Researcher: The antibody Fv covers a patch of Bacillus subtilis chorismate mutase AroH where hydrophobic side chains lie among lysines, arginines and a few acids.

The target is: MMIRGIRGATTVERDTEEEILQKTKQLLEKIIEENHTKPEDVVQMLLSATPDLHAVFPAKAVRELSGWQYVPVTCMQEMDVTGGLKKCIRVMMTVQTDVPQDQIRHVYLEKVVVLRPDLSLTKNTEL

The starting binder is: VH: QITLKESGPTLVKPTQTLTLTCTFSGFSLFDELLAMSWIRQPPGKALEWLASIFSDDVKFYNPSLKSRLTVTKDTSKNQVVLTMTNMDPVDTATYYCARRTTFGIDYWGQGTLVTVSS VL: DIQMTQSPSSLSTSVGDRVTITCRASQDIDKYLAWYQQKPGKAPKLLIYDISDLESGVASRFSGSGSGTDFTFTISSLQPEDVATYFCQQYYKYPLTFGQGTKLEIK

Here is the predicted structure of the unmutated complex.
């Protein structure tokens, strides 16, 4: 058993509770699917939001995941620096797993995938 | 305060290789969601994107120019470098260093005019 | 490659007038459209991203609208300092591409 970090990022179109929770849930569900993550293997989850998001804590979306009630989750604000990202939600999930570090499936959705289309490719289509 | 500054030769002869350096401050190229980009503007013409480079060394090139372009970075110096081979008078342009994020290009250098002539 | 076509190529109007510039993409670019202002001898400045969202510090007289392939940039009341060339730009797919620009002058 090894400890690994799984990263993810997504964006929202509007600063609303509904959209923030929907996009956060979609990001978490995709991380779980891609890495076969079980809640009992999750050490902790850190969620961040850019300063332009005010409507809700993204961590509230974790309550919509069945079986995740014991996973410790902390929300934080991304530093409010000039030229910082806009309307972005990030996750760092720390997990126990046998997966090698270079085989962890990090997940990027929404505007992030448009910026980095290379991150949505499978290993078989890289080049 | 974020600043970007282009430096390099202002006059290049046809067939020579152009090398431009962008030195930036006020941020580090560490976040995988930031790219440093090169964009040129021929006098009186539209802007043309040339290349982008990310912190993990992933690179995108304009396909029409890819065989002539190389972009590299030196993170310890906060620099990105563009190399463009086989310069021609039609490559006369102002060359900009720029920063790209998920919402387009938010910071631009002042640009440097490069003239290609005999 | 996605082509961006602006109209008009130049425009001369009076202080206080409403200015409208259009931009058409050769294919659907979703919301990935930005507008830039470029004053003579200066670098472009980002005004609007995601069709209609104002960059921080940009005056409220600037606005954007549209969807899919057809986009509009508006200055509600032209000011003397707004004399510049304006460009649209798509960031939906690489290569990133720009409109040819609209040169705005005051009569």
């Amino acid at each position: 058993m090894m400890i690994r970090g799984i990263r993810g990022a997504t964006t929202v179109e509007r600063d609303t509770e509904e959209e923030i929770l929907q996009k956060t849930k979609q990001l978490l569900e995709k991380i779980i699917e891609e890495n076969h993550t079980k809640p009992e293997d999750v050490v902790q989850m850190l969620l961040s939001a850019t300063p332009d998001l005010h409507a809700v804590f993204p961590a509230k979306a974790v309550r919509e995941l069945s079986g995740w009630q014991y996973v410790p989750v902390t929300c934080m604000q991304e530093m409010d620096v000039t030229g910082g990202l806009k309307k972005c939600i990030r996750v760092m999930m720390t997990v126990q797993t046998d997966v090698p570090q270079d085989q962890i499936r990090h997940v990027y959705l929404e505007k992030v995938v448009v910026l980095r289309p290379d991150l949505s490719l499978t290993k078989n289509t890289e080049l | 305060q974020i600043t970007l500054k282009e430096s390099g030769p202002t006059l290049v002869k046809p067939t020579q290789t152009l090398t431009l350096t962008c030195t930036f401050s006020g941020f580090s190229l560490f976040d995988e969601l930031l790219a440093m980009s090169w964009i040129r503007q021929p006098p009186g013409k539209a802007l043309e994107w040339l290349a982008s480079i990310f912190s993990d060394d992933v690179k995108f090139y304009n396909p029409s120019l890819k065989s002539r372009l190389t972009v590299t970075k030196d993170t310890s110096k906060n620099q990105v470098v563009l190399t463009m081979t086989n310069m021609d008078p039609v490559d006369t342009a102002t060359y900009y260093c720029a920063r790209r994020t998920t919402f387009g290009i938010d910071y631009w250098g002042q640009g440097t005019l490069v003239t290609v002539s005999s | 490659d996605i082509q961006m076509t602006q109209s008009p190529s130049s425009l001369s109007t009076s202080v206080g007038d409403r200015v409208t510039i259009t931009c058409r993409a050769s294919q659907d670019i979703d919301k990935y459209l930005a507008w830039y202002q470029q004053k003579p001898g200066k670098a472009p400045k980002l005004l609007i991203y995601d069709i209609s969202d104002l960059e921080s510090g940009v005056a409220s007289r600037f606005s954007g609208s549209g969807s899919g392939t057809d986009f509009t940039f508006t200055i509600s009341s032209l000011q003397p300092e707004d004399v510049a060339t304006y460009f649209c730009q798509q960031y939906y797919k690489y290569p990133l591409t720009f409109g040819q620009g609209t040169k705005l002058e005051i009569k």

Modeller: Every structure and outcome here is computed rather than measured, with effects judged by comparing predicted interfaces. Numbering is sequential along each chain. Binder residues carry VH or VL; the others are the target's.

Researcher: How does VH F54Q, R99S and D106L compare with the start? VH Phe54 rests on Leu115 and Arg116, VH Arg99 hydrogen-bonds to Gly83's backbone, and VH Asp106 grazes Gly83.

Modeller: Worse, by prediction, so the start stays. The leucine reaches Gly83 and Lys86, but glutamine loses Leu115 and serine loses Gly83. Either loss could contribute.

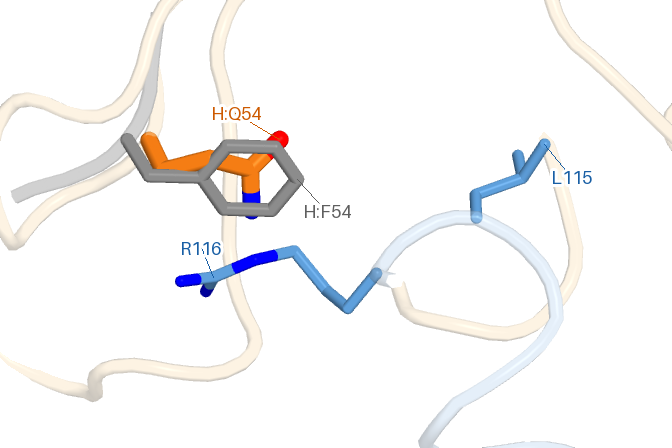
VH F54Q beside target Leu115 and Arg116, with the old side chain gray, the new orange and target residues blue. These views use one predicted model apiece and draw its polar contacts as dashes; the discussion ignores those that don't recur across predictions.

Researcher: How would you rate VH E32K, F54R and D56Q? Besides the phenylalanine's contacts, VH Glu32 pairs with Arg7, and VH Asp56 with Arg116.

Modeller: Very harmful, most likely, and dropped. The binder's placement becomes uncertain, so contacts cannot be read. Adding positive charge opposite arginines plausibly causes repulsion.

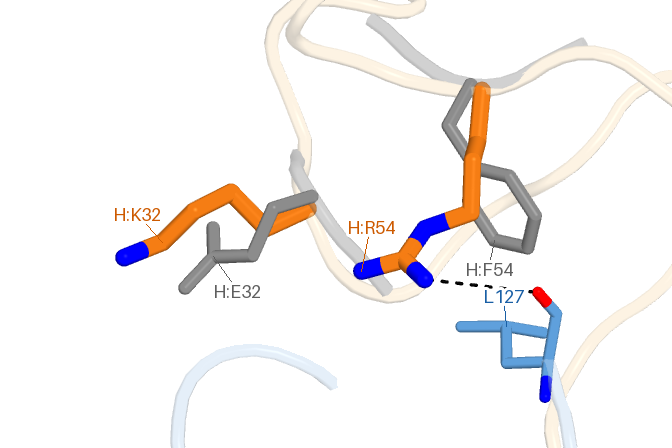
VH E32K and F54R with target Leu127, the old binder laid onto the new pose.

Researcher: Should VL K31Y enhance or reduce affinity? This CDR-L1 lysine forms a salt bridge with Glu13.

Modeller: It is expected to enhance it slightly, and becomes the current lead. Tyrosine lies against Lys111, probably a more comfortable neighbour for a ring than for another lysine.

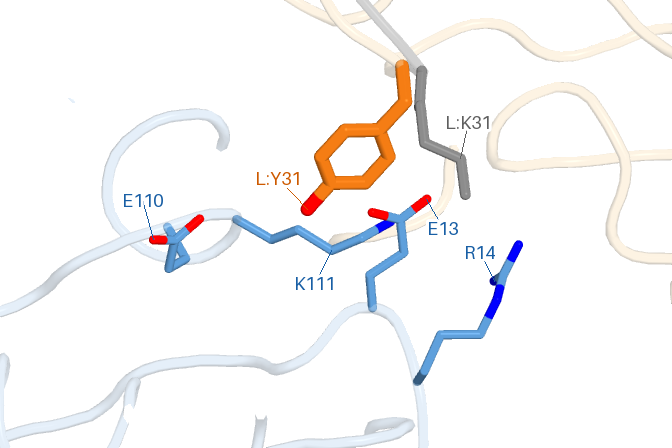
VL K31Y with target Glu13, Arg14, Glu110 and Lys111.

Researcher: Does VH E32D weaken the interaction? In the current lead, this CDR-H1 glutamate bridges Arg7 and Arg90.

Modeller: No, predicted binding is essentially unaffected, and glutamate stays. Aspartate keeps both bridges, suggesting that charge matters more than length.

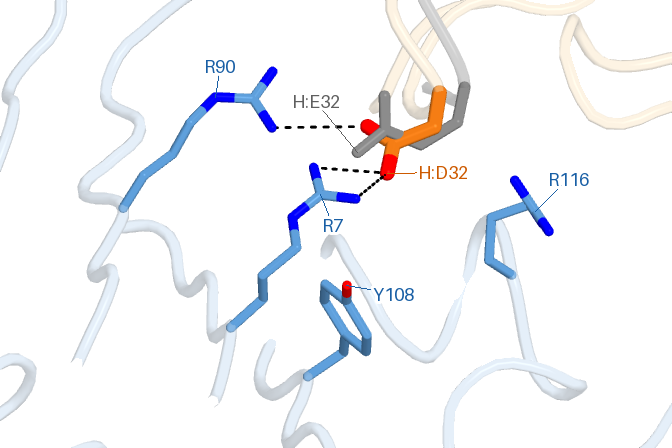
VH E32D with target Arg7, Arg90, Tyr108 and Arg116.

Researcher: Is VH T101N favourable? This CDR-H3 threonine only brushes Leu115.

Modeller: Slightly favourable in the prediction, and it is kept. Asparagine skims Leu85 and Leu115, which hardly explains a gain.

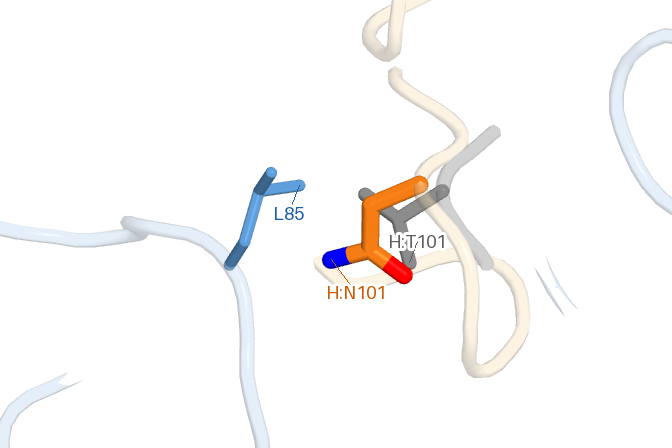
VH T101N with target Leu85.

Researcher: Is VL E55D with L96P better, worse or a tie? VL Glu55 pairs with Lys86, while VL Leu96 has no stable target contact.

Modeller: Slightly better, as modelled, so both carry forward. The shorter acid loses its bridge and proline gains no contact, leaving the improvement unexplained.

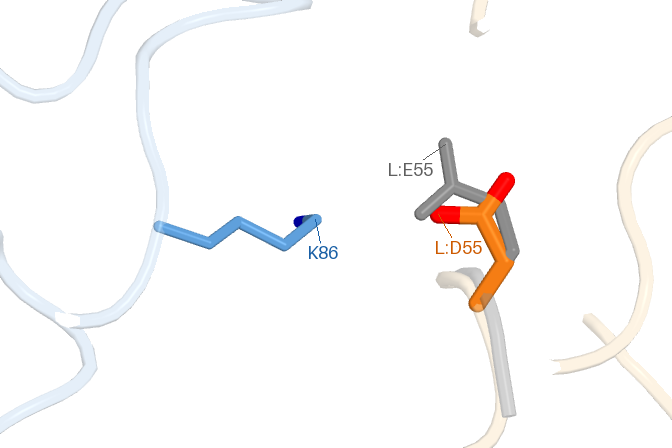
VL E55D with target Lys86.

Researcher: How does VL D53W rate? This CDR-L2 aspartate pairs with Lys87.

Modeller: Very harmful to predicted binding, so aspartate stays. Tryptophan scarcely reaches Glu13 and Lys87, and VL Asp50 also loses its bridge to Lys87. That lysine seems to need acidic partners.

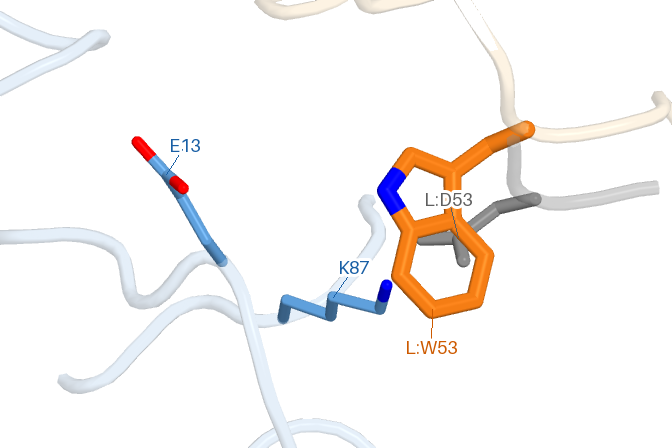
VL D53W with target Glu13 and Lys87.

Researcher: What should VH L33D do to affinity? This CDR-H1 leucine nestles against Leu85 and Val112.

Modeller: It is expected to reduce it, and is dropped. Aspartate keeps Leu85 and bridges Arg90, but loses Val112, while VH Asp31 loses Arg90. It apparently sacrifices hydrophobic contact merely to relocate a salt bridge.

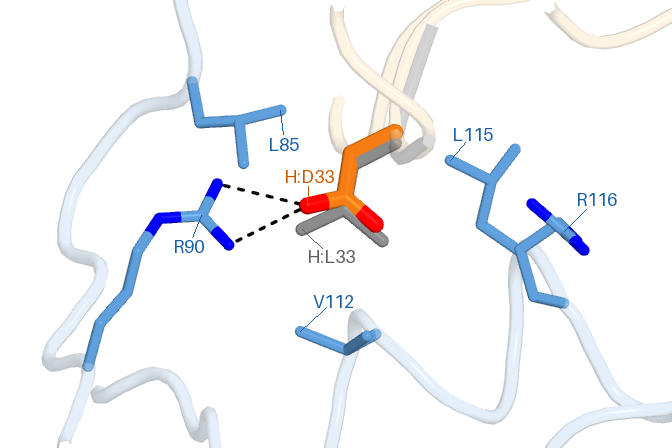
VH L33D with target Leu85, Arg90 and Val112.

Researcher: Does VL Y94W loosen the interaction? This CDR-L3 tyrosine contacts Leu115 and Pro117, hydrogen-bonding to Leu115's backbone.

Modeller: No, modelled binding hardly changes, and tyrosine remains. Tryptophan adds a bond to Val114's backbone but gives up Pro117, perhaps an even trade.

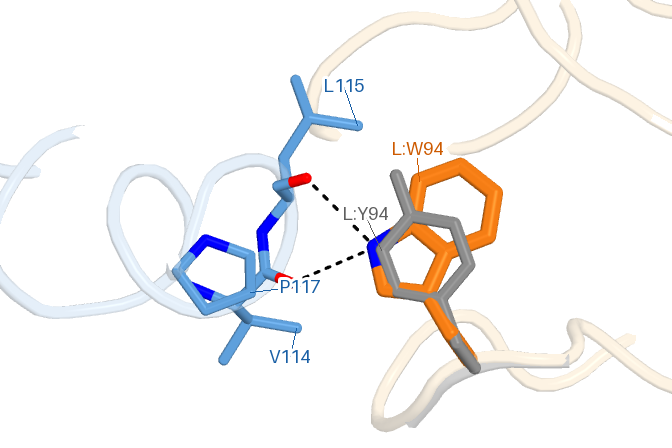
VL Y94W with target Val114, Leu115 and Pro117.

Researcher: Are VH L34I, T102L and F103S favourable together? VH Leu34 grazes Leu85. In CDR-H3, VH Thr102 meets Lys111 and Leu115, and VH Phe103 leans on Lys86.

Modeller: Yes, predicted favourable, and this design becomes the current lead. VH Leu102 spans Leu85, Cys88, Lys111, Val112 and Leu115, isoleucine settles against Leu85, and serine hydrogen-bonds to Lys111. Fuller hydrophobic packing is a plausible reason, though no single swap can take the credit.

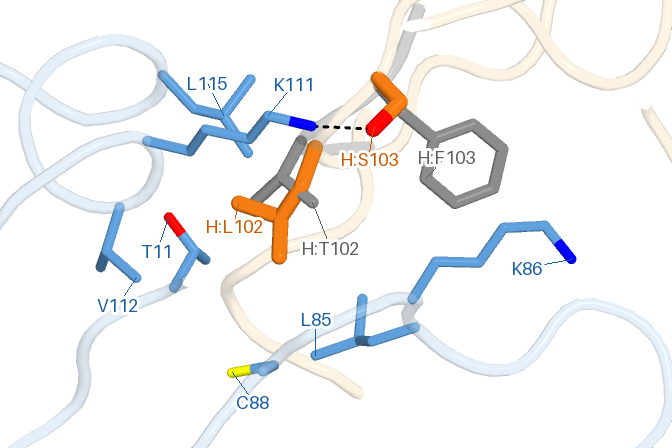
VH T102L and F103S with target Leu85, Lys86, Cys88, Lys111, Val112 and Leu115.

Researcher: How does VH S103D with VL D30R and Y31I compare? The serine bonds to Lys111, VL Asp30 has no lasting contact, and VL Tyr31 now covers Glu13 and Lys111.

Modeller: Worse, as computed, and none is kept. The new aspartate bridges Lys111, but arginine only skims Glu110, and isoleucine barely reaches the tyrosine's partners. VH Leu102 loses Cys88 and VL Asp50 loses Lys87, so the losses may outweigh the new bridge.

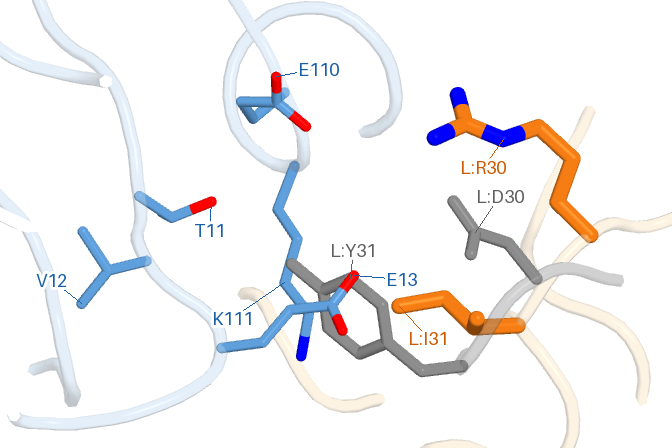
VL Y31I and D30R with target Glu13, Glu110 and Lys111.

Researcher: How would you rate VH E32D and F54E with VL Y94F? The glutamate bridges Arg7 and Arg90, the phenylalanine covers Leu115 and Arg116, and the tyrosine holds Leu115 and Pro117.

Modeller: Neutral, most likely, so the current lead stands. Aspartate keeps both bridges, VH Glu54 trades Leu115 for a bridge to Arg116, and VL Phe94 packs without the hydrogen bond. The added charge pair may offset those losses.

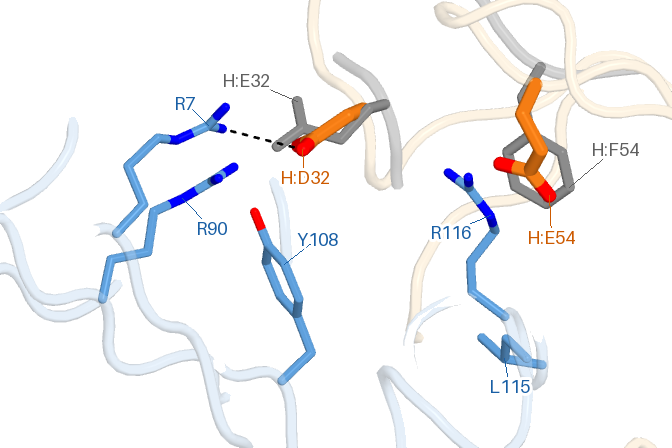
VH E32D and F54E with target Arg7, Arg90, Leu115 and Arg116.

Researcher: Should VH F30D and R100A with VL K93E raise or lower affinity? Of the old residues, only VH Arg100 steadily touches the target, at Leu115.

Modeller: They are expected to raise it slightly, and all carry forward. Neither new VH residue makes steady contact, and the glutamate brushes Val114. VH Leu102 gains a backbone bond to Lys111 as VH Ser103 loses its own bond there. A more negative binder may suit this basic patch.

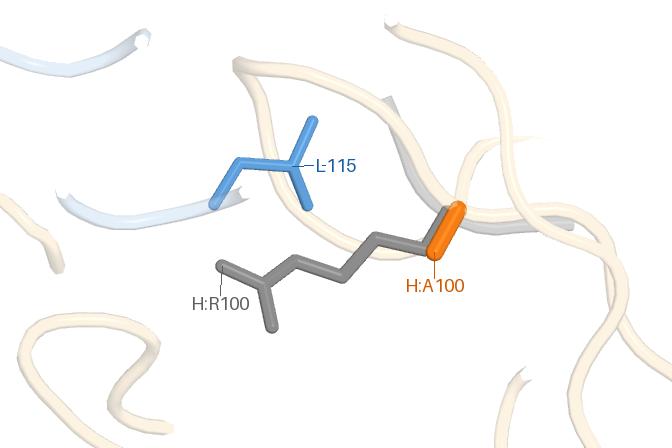
VH R100A with target Leu115.

Researcher: Does VH R99Q weaken binding? This CDR-H3 arginine lies against Gly83 and bonds to its backbone.

Modeller: No, the predicted interaction is about the same, and arginine stays. Glutamine preserves the hydrogen bond, which may matter more than the charge.

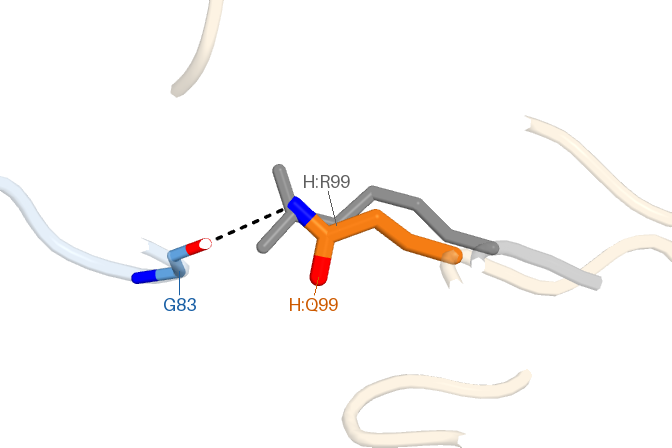
VH R99Q with target Gly83.

Researcher: Is VH A100R with VL Y31I favourable? The alanine has no stable contact, while the tyrosine covers Glu13 and Lys111.

Modeller: Neither favourable nor harmful, by prediction, and not adopted. Arginine regains Leu115, while isoleucine keeps only Glu13. The effects may cancel, or both may be small.

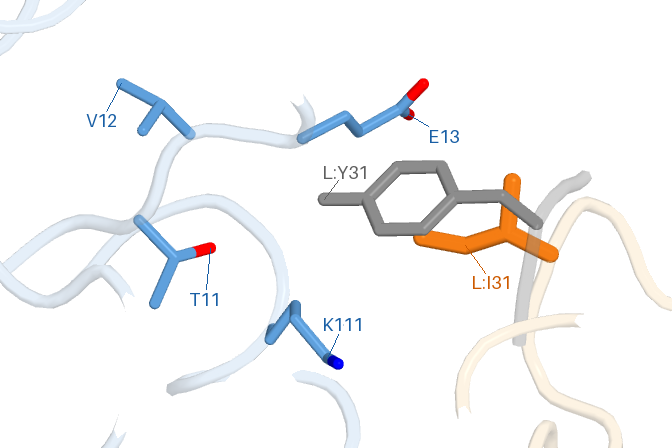
VL Y31I with target Thr11, Val12, Glu13 and Lys111.

Researcher: Better, worse or a tie for VH N101T? The asparagine lightly touches Leu85 and Leu115.

Modeller: A predicted tie, so asparagine remains. Threonine makes the same faint contacts, suggesting that the earlier gain here is marginal or depends on its surroundings.

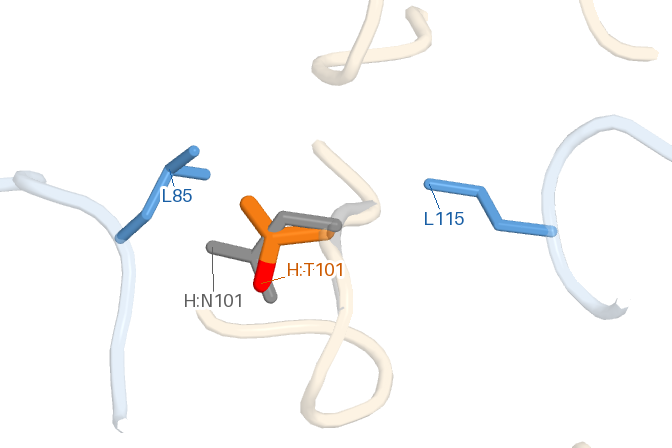
VH N101T with target Leu85 and Leu115.

Researcher: How does VL Y32H rate? This CDR-L1 tyrosine rests on Lys111 and Val114.

Modeller: Most likely neutral, and tyrosine stays. Histidine keeps Lys111 but loses Val114, so that contact appears dispensable.

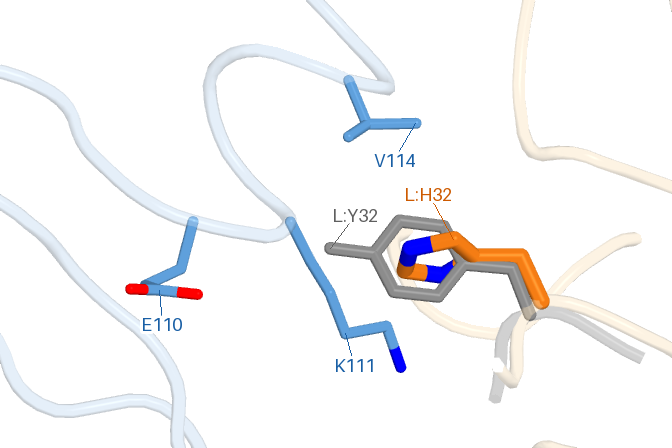
VL Y32H with target Glu110, Lys111 and Val114.

Researcher: Which design is best overall?

Modeller: The one carrying VH F30D, L34I, R100A, T101N, T102L and F103S, with VL K31Y, E55D, K93E and L96P. It is predicted to bind far better than the start, with a confidently modelled interface.

Its sequence is: VH: QITLKESGPTLVKPTQTLTLTCTFSGFSLDDELIAMSWIRQPPGKALEWLASIFSDDVKFYNPSLKSRLTVTKDTSKNQVVLTMTNMDPVDTATYYCARANLSGIDYWGQGTLVTVSS VL: DIQMTQSPSSLSTSVGDRVTITCRASQDIDYYLAWYQQKPGKAPKLLIYDISDLDSGVASRFSGSGSGTDFTFTISSLQPEDVATYFCQQYYEYPPTFGQGTKLEIK

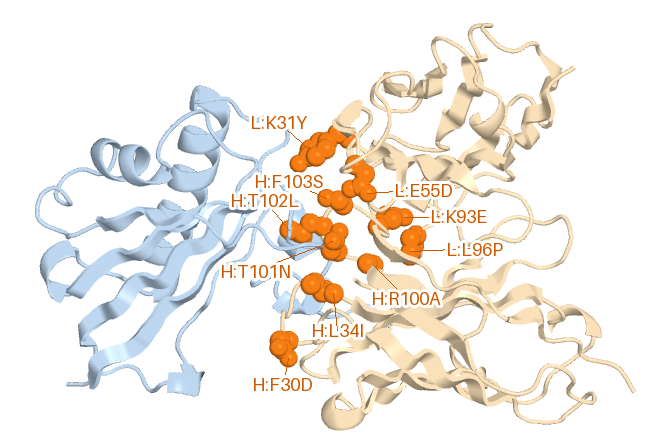
The whole final complex, target pale blue and binder pale orange, with side chains that differ from the start as orange spheres.

Researcher: What does this target want from a binder?

Modeller: The predictions favour hydrophobic packing flanked by acids. Leucines at VH 33 and 102 cover Leu85 and Val112, with the latter also reaching Cys88 and Leu115. Acids at VH 31, 32 and 56 meet the arginines, and either acid serves at VH 32. VL Asp50 and VL Asp53 hold Lys87.

Aromatic rings at VH 54 and 60 and VL 31, 32 and 94 cover the stretch from Lys111 to Asp118, with some room for substitution. VH 99 suits a hydrogen-bond donor for Gly83's backbone.

The predictions argue against positive charges facing the target's arginines, an acid replacing VH Leu33, and a bulky ring replacing VL Asp53. They also suggest that a new salt bridge brings no net gain when it costs existing packing.